The target is the bacterial antitoxin epsilon: MAVTYEKTFEIEIINELSASVYNRVLNYVLNHELNKNDSQLLEVNLLNQLKLAKRVNLFDYSLEELQAVHEYWRSMNRYSKQVLNKEKVA

The starting binder is a nanobody (VHH): QVQLVESGGGLVQPGGSLRLSCAASGFTFSNYPMTWVRQAPGKGPEWIATILLDGTPLYADSTKGRFTISRDNAKNTLYLQMTSLKPEDTALYYCARADGPVIPFSEMEYRGPGTQVTVSS

A model of the two together, with the target as the first chain:
């Protein structure tokens, strides 16, 4: 199966963006020693959702679907920055 | 337990408007993207729209410009404002909670029973 240049480019961007977002949230959870089993915590719940979102096989998607996935990760990039920039009250 | 209950469907004439609602309970509504999907008789599910955690809406090409997805996190309610309705919009409309990317593999882990929309003269 030949993958178009446009699809390959989108997949590469999505992989880089998703890794960046996932690692940001993961590092926050680790650095603040949050209980990874407490899915009621916003940051842990977010991490679990991002982990599931990264497990998809992007090569199965059409270009239109990849563009929607790309926008999902752009949205998660903004959202994670917003929610992780707030200090938790001890 | 997760519950999603749709309402607001009905019979409308072509060109008409409807607003669908989806009441959510049993989970922290604001932590999840939410999606509208429709299913016409004898067809598979069709993704319509998703609202992401930062409020960004995504629309399928078939409904872009005619439908508006929104949510009210304080009321645990998802909305779909439909305008310029066509006979081909006739379907069972249901909301779903997305646990990942919105298409196609995030669909339907949790969904409601749906609300019928019928567009006919």
């Amino acid at each position: 199966m030949a993958v178009t240049y446009e699809k390959t480019f989108e997949i590469e961007i999505i992989n880089e963006l998703s890794a960046s977002v996932y690692n940001r949230v993961l590092n926050y959870v680790l650095n603040h020693e949050l209980n990874k089993n407490d899915s009621q915590l916003l940051e842990v719940n977010l991490l679990n959702q991002l982990k599931l979102a990264k497990r998809v096989n992007l090569f199965d998607y059409s270009l239109e679907e990849l563009q929607a996935v790309h926008e999902y990760w752009r949205s998660m990039n903004r959202y994670s920055k917003q929610v992780l920039n707030k200090e938790k009250v001890a | 337990q997760v519950q999603l209950v749709e309402s607001g469907g009905g019979l409308v004439q072509p060109g008409g408007s409807l607003r669908l609602s989806c009441a959510a309970s049993g989970f922290t509504f604001s932590n999840y993207p939410m999606t509208w999907v429709r299913q016409a008789p004898g067809k598979g599910p069709e993704w319509i729209a998703t609202i992401l955690l930062d409020g960004t809406p995504l629309y399928a090409d078939s409904t872009k410009g005619r439908f508006t997805i929104s949510r009210d996190n304080a009321k645990n309610t998802l909305y779909l404002q439909m305008t310029s309705l066509k006979p081909e919009d006739t379907a069972l409309y249901y909301c779903a909670r997305a646990d990942g990317p919105v298409i196609p593999f995030s669909e339907m882990e949790y969904r409601g029973p749906g609300t019928q929309v019928t567009v006919s003269s």

Residues are numbered sequentially along each chain, not by an antibody scheme, and edits always refer to the binder. The site is a mostly helical surface. In the binder's CDR1, N31 and Y32 hydrogen-bond to target Q49 and N45, respectively. In CDR2, L52, L53 and L58 lie against target E71, Y72, S75, M76 and Y79, while binder D54 and T56 engage target R78. In CDR3, P101, I103 and P104 cover target A53, V56, Y61, E65 and A68. Binder framework residue D61 sits near the like-charged target E64.

All structures and binding effects described here, however plausible, are computed rather than measured. Each variant is made from and compared with the baseline, the best design up to that point.

The first variant carries V102->P, F105->P, S106->R and M108->P, at CDR3 positions with no lasting target contact. As a result of these edits, predicted affinity is gained. P102 now rests on target Y72, and R106 lies against target Y61 while hydrogen-bonding to the backbone of target D60. The added contacts may help, and the prolines may stiffen the loop, but their shares cannot be separated. All four edits enter the baseline.

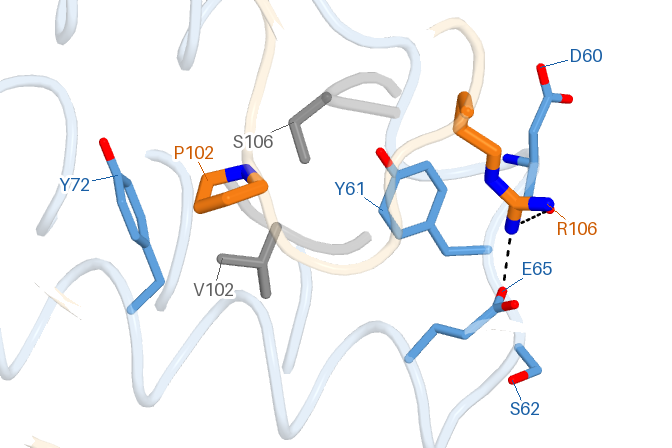
S106->R and V102->P near target D60, Y61 and Y72, with the old binder overlaid on the new pose, old side chains gray, new ones orange and target residues blue. The close-ups each come from a single predicted structure, whose polar contacts are dashed; a bond that most other predictions lack is treated as absent in the text.

The next variant combines N31->S, P102->I, I103->F and R106->M. The old residues contact target Q49, Y72, A68 and the D60/Y61 pair, respectively. Its modelled grip on the target is looser than before. I102 reaches target V69 and Y72, and F103 meets target E65, but S31 and M106 hold nothing steadily. The binder shifts, and its Y32, P101 and P104 lose contacts too, perhaps because the bulkier loop no longer seats in the same way.

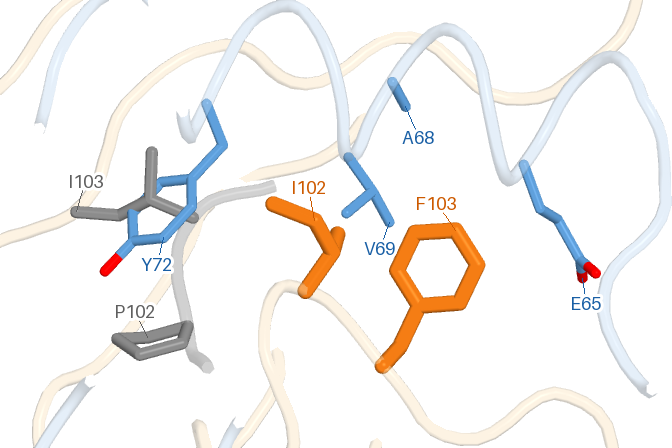
I103->F and P102->I near target E65, A68, V69 and Y72, with the old binder overlaid on the new pose.

P33->K, L52->T and D54->Q come together. P33 grazes target Q49, binder L52 lies on target Y72 and S75, and D54 forms a hydrogen bond to target S75 and a salt bridge to target R78. Scoring suggests much poorer binding. No reliable placement emerges. Glutamine lacks the charge for the salt bridge and threonine offers less nonpolar surface, either of which could weaken the hold of CDR2.

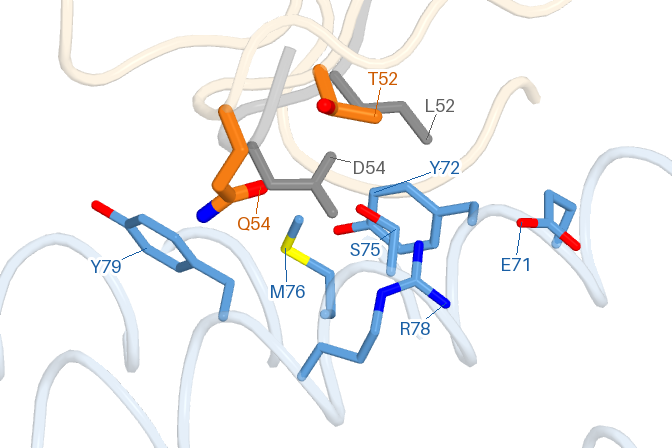
D54->Q and L52->T overlaid on the baseline pose, near target Y72, S75 and R78.

D99->E, I103->V and R106->L alter CDR3, where D99 brushes target L52, I103 rests on target A68, and R106 engages target D60 and Y61. With these edits, computed affinity is gained. V103 fits against target Y61, E65 and V69, binder P101 trades target V56 for V69, and binder P104 exchanges packing against target Y61 for a backbone hydrogen bond to it. E99 remains marginal, L106 has no stable partner, and P102 leaves target Y72. The smaller valine plausibly lets the loop settle closer, outweighing those losses, although it is not tested alone. This variant becomes the baseline.

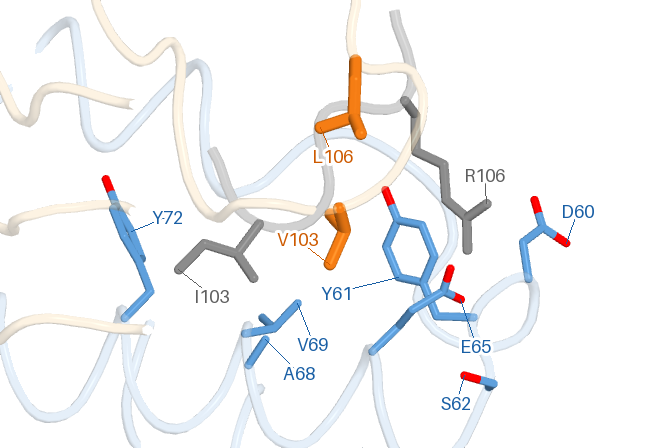
I103->V and R106->L near target D60, Y61, E65 and V69.

P101->L, V103->I and P108->L follow. P101 sits against target A53, V69 and Y72, V103 against target Y61, E65 and V69, and binder P108 has no regular partner. The variant's predicted grip is far looser than before. In a different pose, L101 touches target A53, V56, Y61 and V69, while I103 touches target E65 and A68 and makes a backbone hydrogen bond with target Y61. The larger side chains may find these contacts only by displacing the binder.

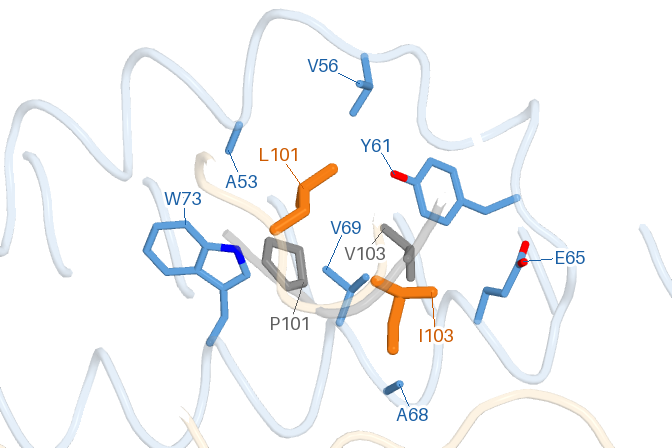
P101->L and V103->I near target A53, V56, Y61 and V69.

D54->T, E99->D and P101->I change the salt bridge partner of target R78, a light contact with target L52, and the proline against target A53, V69 and Y72. Scoring points to much poorer binding. The complex cannot be modelled with confidence. Loss of the CDR2 charge and a branched side chain in place of the compact ring are both possible causes.

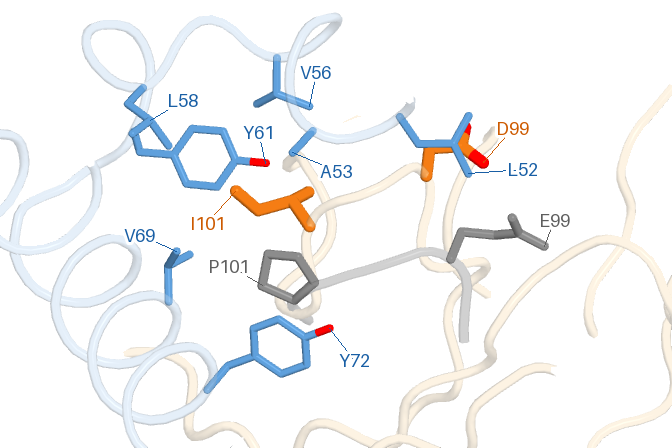
P101->I and E99->D near target L52, A53, V69 and Y72.

Another variant joins E99->D, V103->I and P108->M. Of the old residues, only V103 is firmly engaged, with target Y61, E65 and V69. As a result of the edits, much predicted affinity is lost. No dependable pose is found. Isoleucine may disturb the seating of the loop, but all three residues occur in the starting design, and the size of the drop is unexplained.

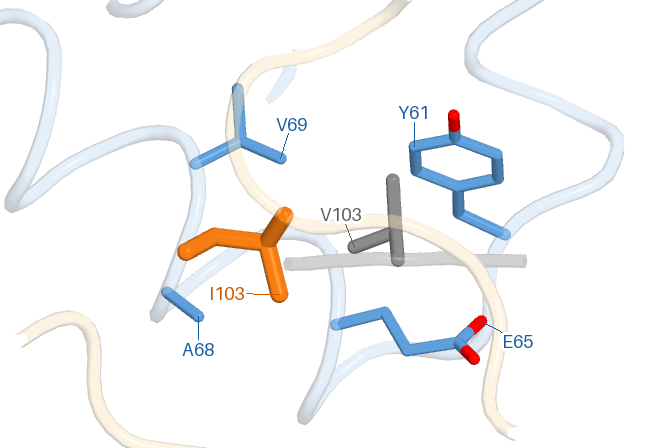
V103->I near target Y61, E65, A68 and V69.

N31->H, D54->Q and E99->F replace residues that respectively bond to target Q49, hold target S75 and R78, and skim target L52. The expected grip is much looser than before. The binder's position becomes uncertain. Neutralizing position 54 is again a candidate cause, though the two new rings could also be hard to accommodate.

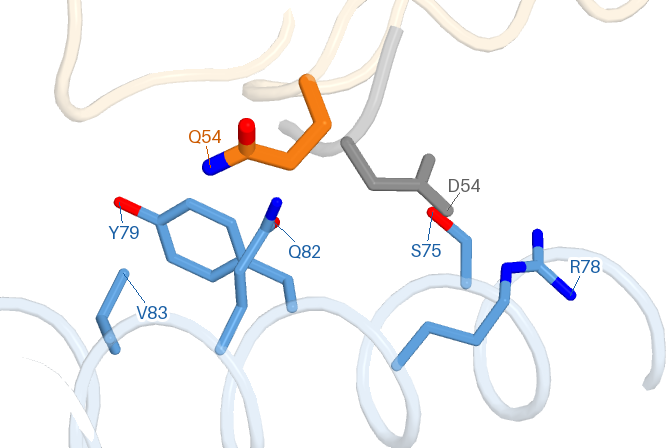
D54->Q overlaid on the baseline pose, near target S75, R78 and Y79.

L53->Y, D54->G and L58->D all fall in CDR2. L53 lies against target M76 and Y79, D54 pairs with target R78, and binder L58 rests on target E71. Scoring suggests far poorer binding, and no convincing complex forms. Besides removing the salt bridge, the edits would put a carboxylate beside target E71, where repulsion is likely.

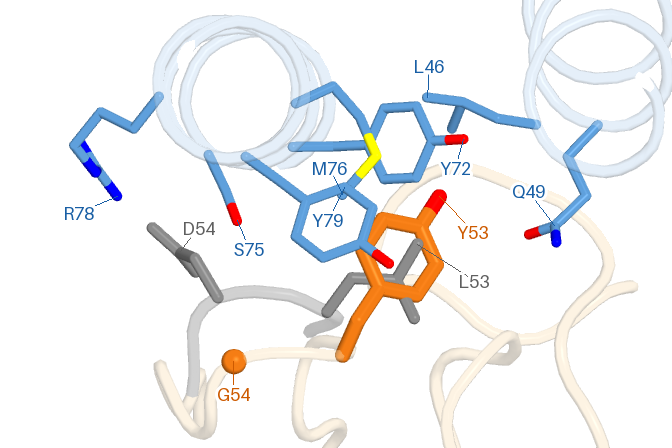
L53->Y and D54->G overlaid on the baseline pose, near target S75, M76, R78 and Y79.

E99->D, V103->I, L106->N and P108->M are made together. E99 skims target L52, V103 meets target Y61, E65 and V69, and the other two lack steady partners. With these edits, modelled affinity is lost. I103 touches only target A68. Binder P101 moves from target V69 and Y72 to V56, binder P102 regains target Y72, and binder P104 swaps its hydrogen bond to target Y61 for packing. CDR3 thus appears to slip back to its earlier arrangement. The contacts do not explain why the loss is milder than for the same set without L106->N.

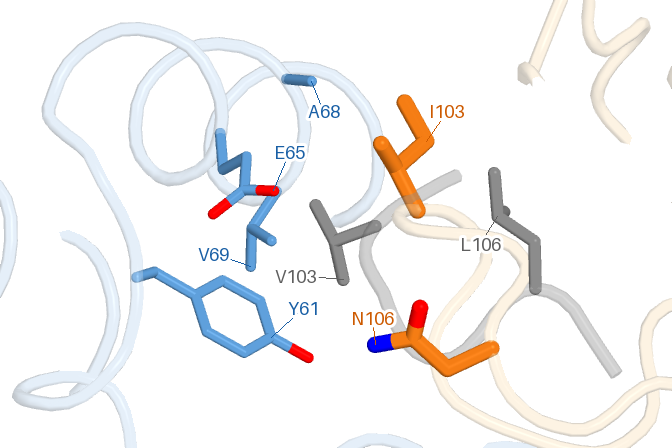
V103->I and L106->N near target Y61, E65, A68 and V69.

Y32->F, D54->P, L58->D and P101->Y span all three loops, where the old residues' partners include target N45, R78, E71 and V69, respectively. The variant's computed grip is far looser than before. It has no trustworthy pose. Phenylalanine lacks the hydroxyl that probably bonds to target N45, proline cannot form the salt bridge, and tyrosine may be too large for position 101.

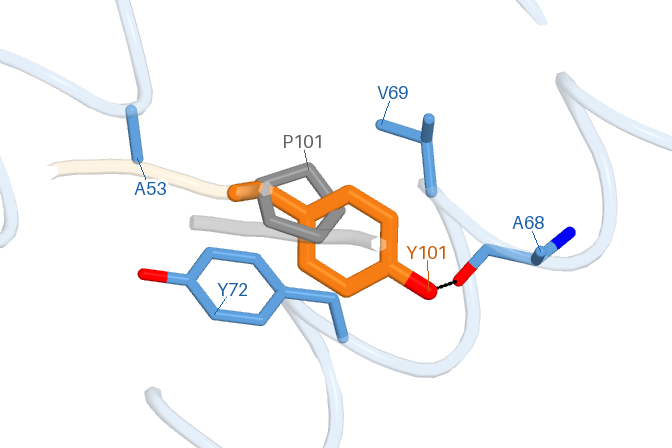
P101->Y near target A53, A68, V69 and Y72.

N31->A, D54->F, L58->F and P101->L affect contacts with target Q49, the S75/R78 pair, E71 and the patch around V69. Scoring indicates much poorer binding. The binder finds no well-defined position, which suggests that extra hydrophobic bulk at these sites does not substitute for matched polar contacts and a close fit.

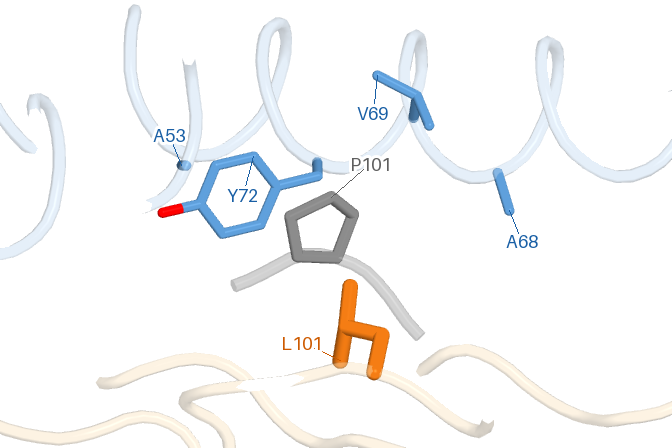
P101->L overlaid on the baseline pose, near target A53, V69 and Y72.

E99->D, P102->V and V103->I restore three starting residues. E99 and P102 only graze target L52 and A68, respectively, while V103 sits on target Y61, E65 and V69. As a result of the edits, predicted affinity is lost. V102 meets target Y72, I103 lies on target E65 and A68 with a backbone hydrogen bond to target Y61, and binder D61 gains a backbone hydrogen bond to target E64. However, binder P101 again leaves target V69 and Y72 for V56, which may cost more than the new contacts return.

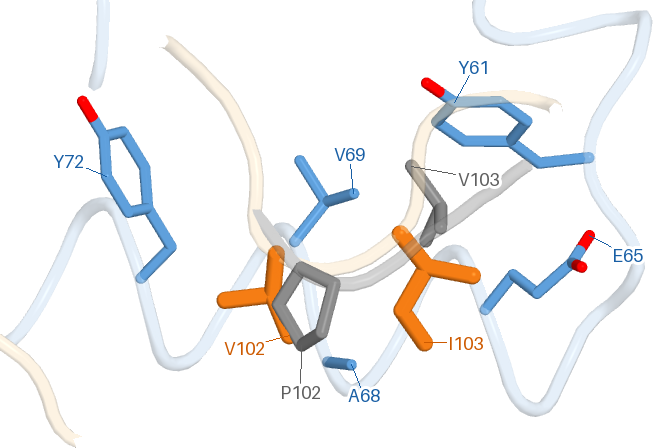
V103->I and P102->V near target Y61, E65, A68 and Y72.

S30->G, L52->E and P104->L make one change in each loop. S30 brushes target Y79, binder L52 lies on target Y72 and S75, and P104 touches target E65 and shares a backbone hydrogen bond with target Y61. The modelled grip is looser than before. G30 and E52 keep the same neighbors, whereas L104 turns to target L52 and V56. Likely costs are the lost hydrogen bond and a charge placed against an aromatic ring.

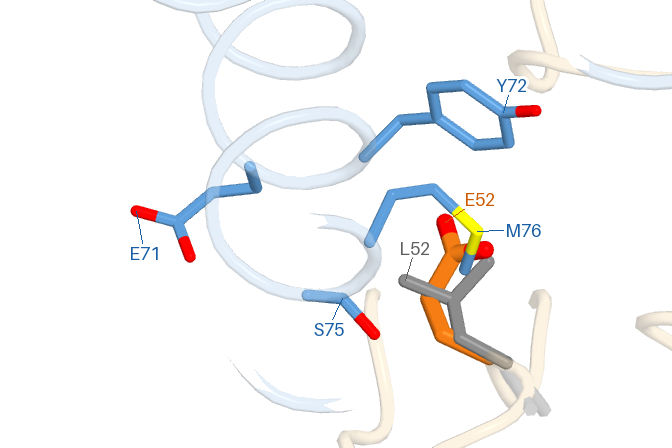
L52->E near target E71, Y72, S75 and M76.

L53->P, E99->D and V103->I alter the leucine on target M76 and Y79, the glutamate near target L52, and the valine on target Y61, E65 and V69. Scoring suggests far poorer binding. Yet P53 and I103 retain those partners, I103 adds target R55, D99 reaches target K51, and binder N31 gains a hydrogen bond to target Y79. These contacts do not account for the result, though proline might strain the CDR2 backbone.

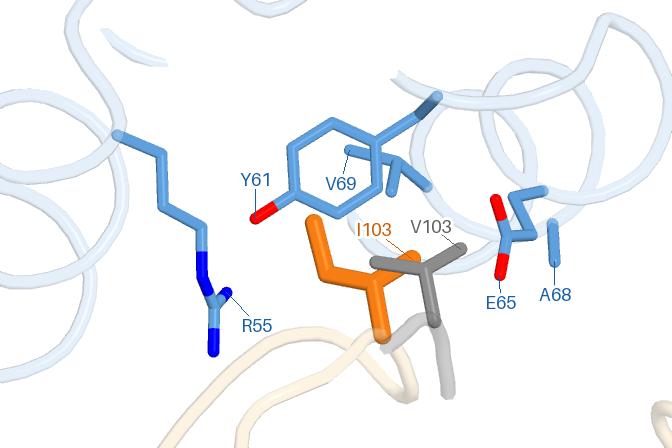
V103->I near target R55, Y61, E65 and V69.

S30->Y, P33->S, D54->K and P102->D form the next variant. D54 holds target S75 and R78, while the others lightly touch target Y79, Q49 and A68. With these edits, a large amount of computed affinity is lost. No credible pose remains. Lysine would face target R78 with a like charge, plausibly turning attraction into repulsion.

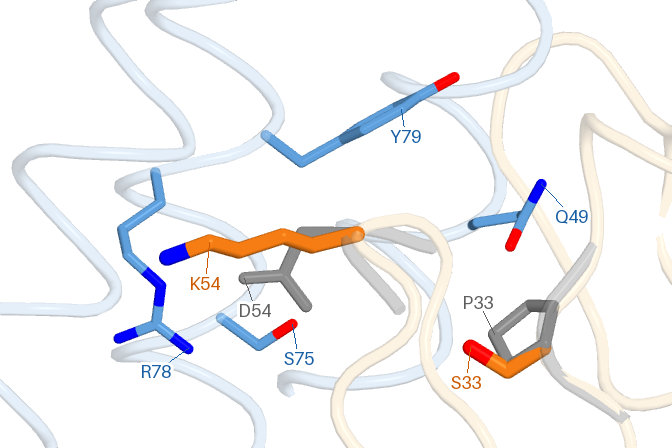
D54->K and P33->S overlaid on the baseline pose, near target Q49, S75 and R78.

N31->Y, D54->L, P102->W and V103->G replace the polar partners of target Q49 and R78, a faint contact with target A68, and the valine on target Y61, E65 and V69. The variant's predicted grip is much looser than before. Its placement is unresolved. Leucine cannot pair with arginine and glycine has no side chain to bury, so CDR2 and CDR3 may be loosened at once.

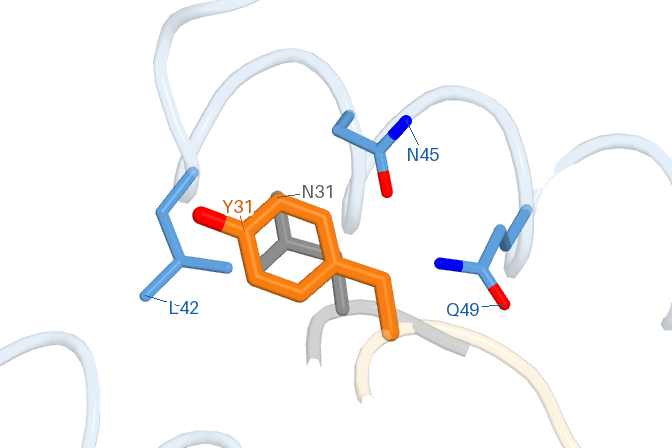
N31->Y near target L42, N45 and Q49.

N31->S, D54->H and G100->M change the residues bonded to target Q49, S75 and R78, along with a glycine that skims target A53 and Y72. Scoring points to much poorer binding, with no reliable model of the complex. Histidine does not supply the negative charge, and methionine may crowd a turn that benefits from glycine's small size.

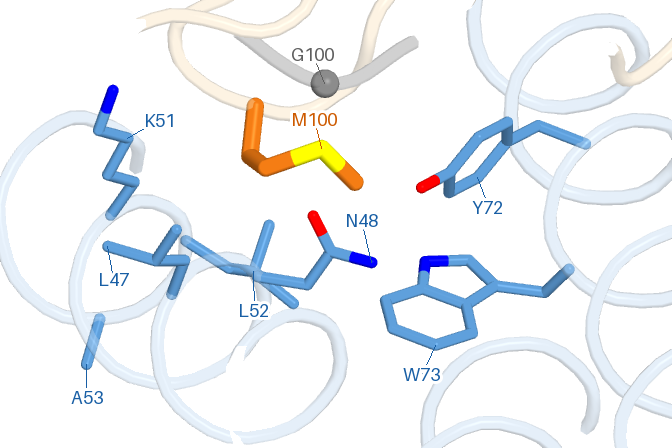
G100->M near target L52, A53, Y72 and W73.

E99->D, P102->V, V103->I and E107->A all lie in CDR3. E99 and P102 graze target L52 and A68, V103 contacts target Y61, E65 and V69, and binder E107 has no persistent partner. As a result of the edits, much predicted affinity is lost. The pose changes, with V102 on target Y61 and V69, I103 on target Y72, and D99 and A107 unengaged. The same set without E107->A loses less, so E107 may support the loop's shape indirectly.

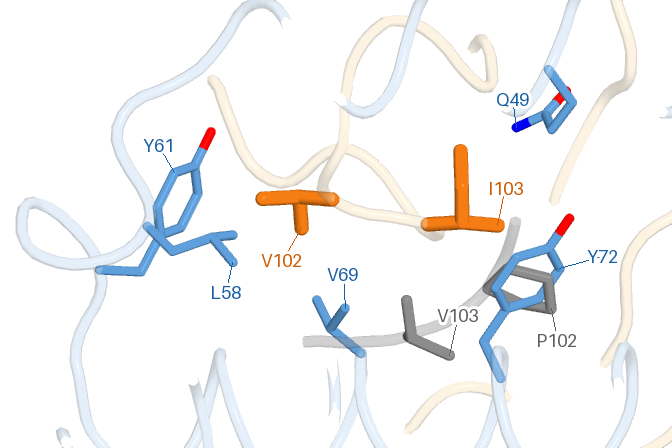
V103->I and P102->V near target Y61, V69 and Y72, with the old binder overlaid on the new pose.

The best design overall is the fourth variant, which differs from the start by D99->E, V102->P, I103->V, F105->P, S106->L and M108->P: QVQLVESGGGLVQPGGSLRLSCAASGFTFSNYPMTWVRQAPGKGPEWIATILLDGTPLYADSTKGRFTISRDNAKNTLYLQMTSLKPEDTALYYCARAEGPPVPPLEPEYRGPGTQVTVSS

It is predicted to bind better than the starting nanobody, and its interface is modelled with moderate confidence.

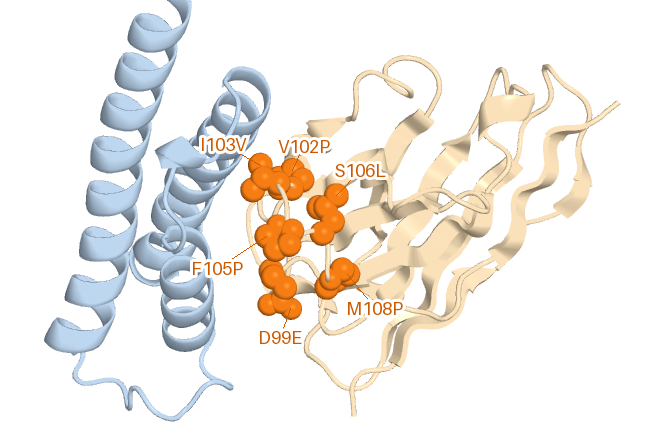
The final complex, with the target pale blue, the binder pale orange and side chains that differ from the start as orange spheres.

The predictions favor a binder whose CDR2 combines a negative charge with nonpolar neighbors. D54 and T56 engage target R78, and leucines at binder positions 52, 53 and 58 cover the target helix from E71 to Y79. Every variant that replaces D54 fares far worse, although each also carries other edits. In CDR1, the favored design keeps N31 and Y32 as hydrogen-bonding partners for target Q49 and N45.

In CDR3, the predictions favor compact nonpolar side chains: P101 against target A53, V69 and Y72, V103 against target Y61, E65 and V69, and P104 with its backbone hydrogen bond to target Y61. How this loop sits appears to matter more than adding contacts, and residues outside the interface, such as binder E107, may help to shape it.

The changes to avoid, all inferred from combined edits, are removing or reversing the charge at binder position 54, placing acids at 52 or 58, putting proline at 53, and enlarging the residues at 100, 101, 103 or 104.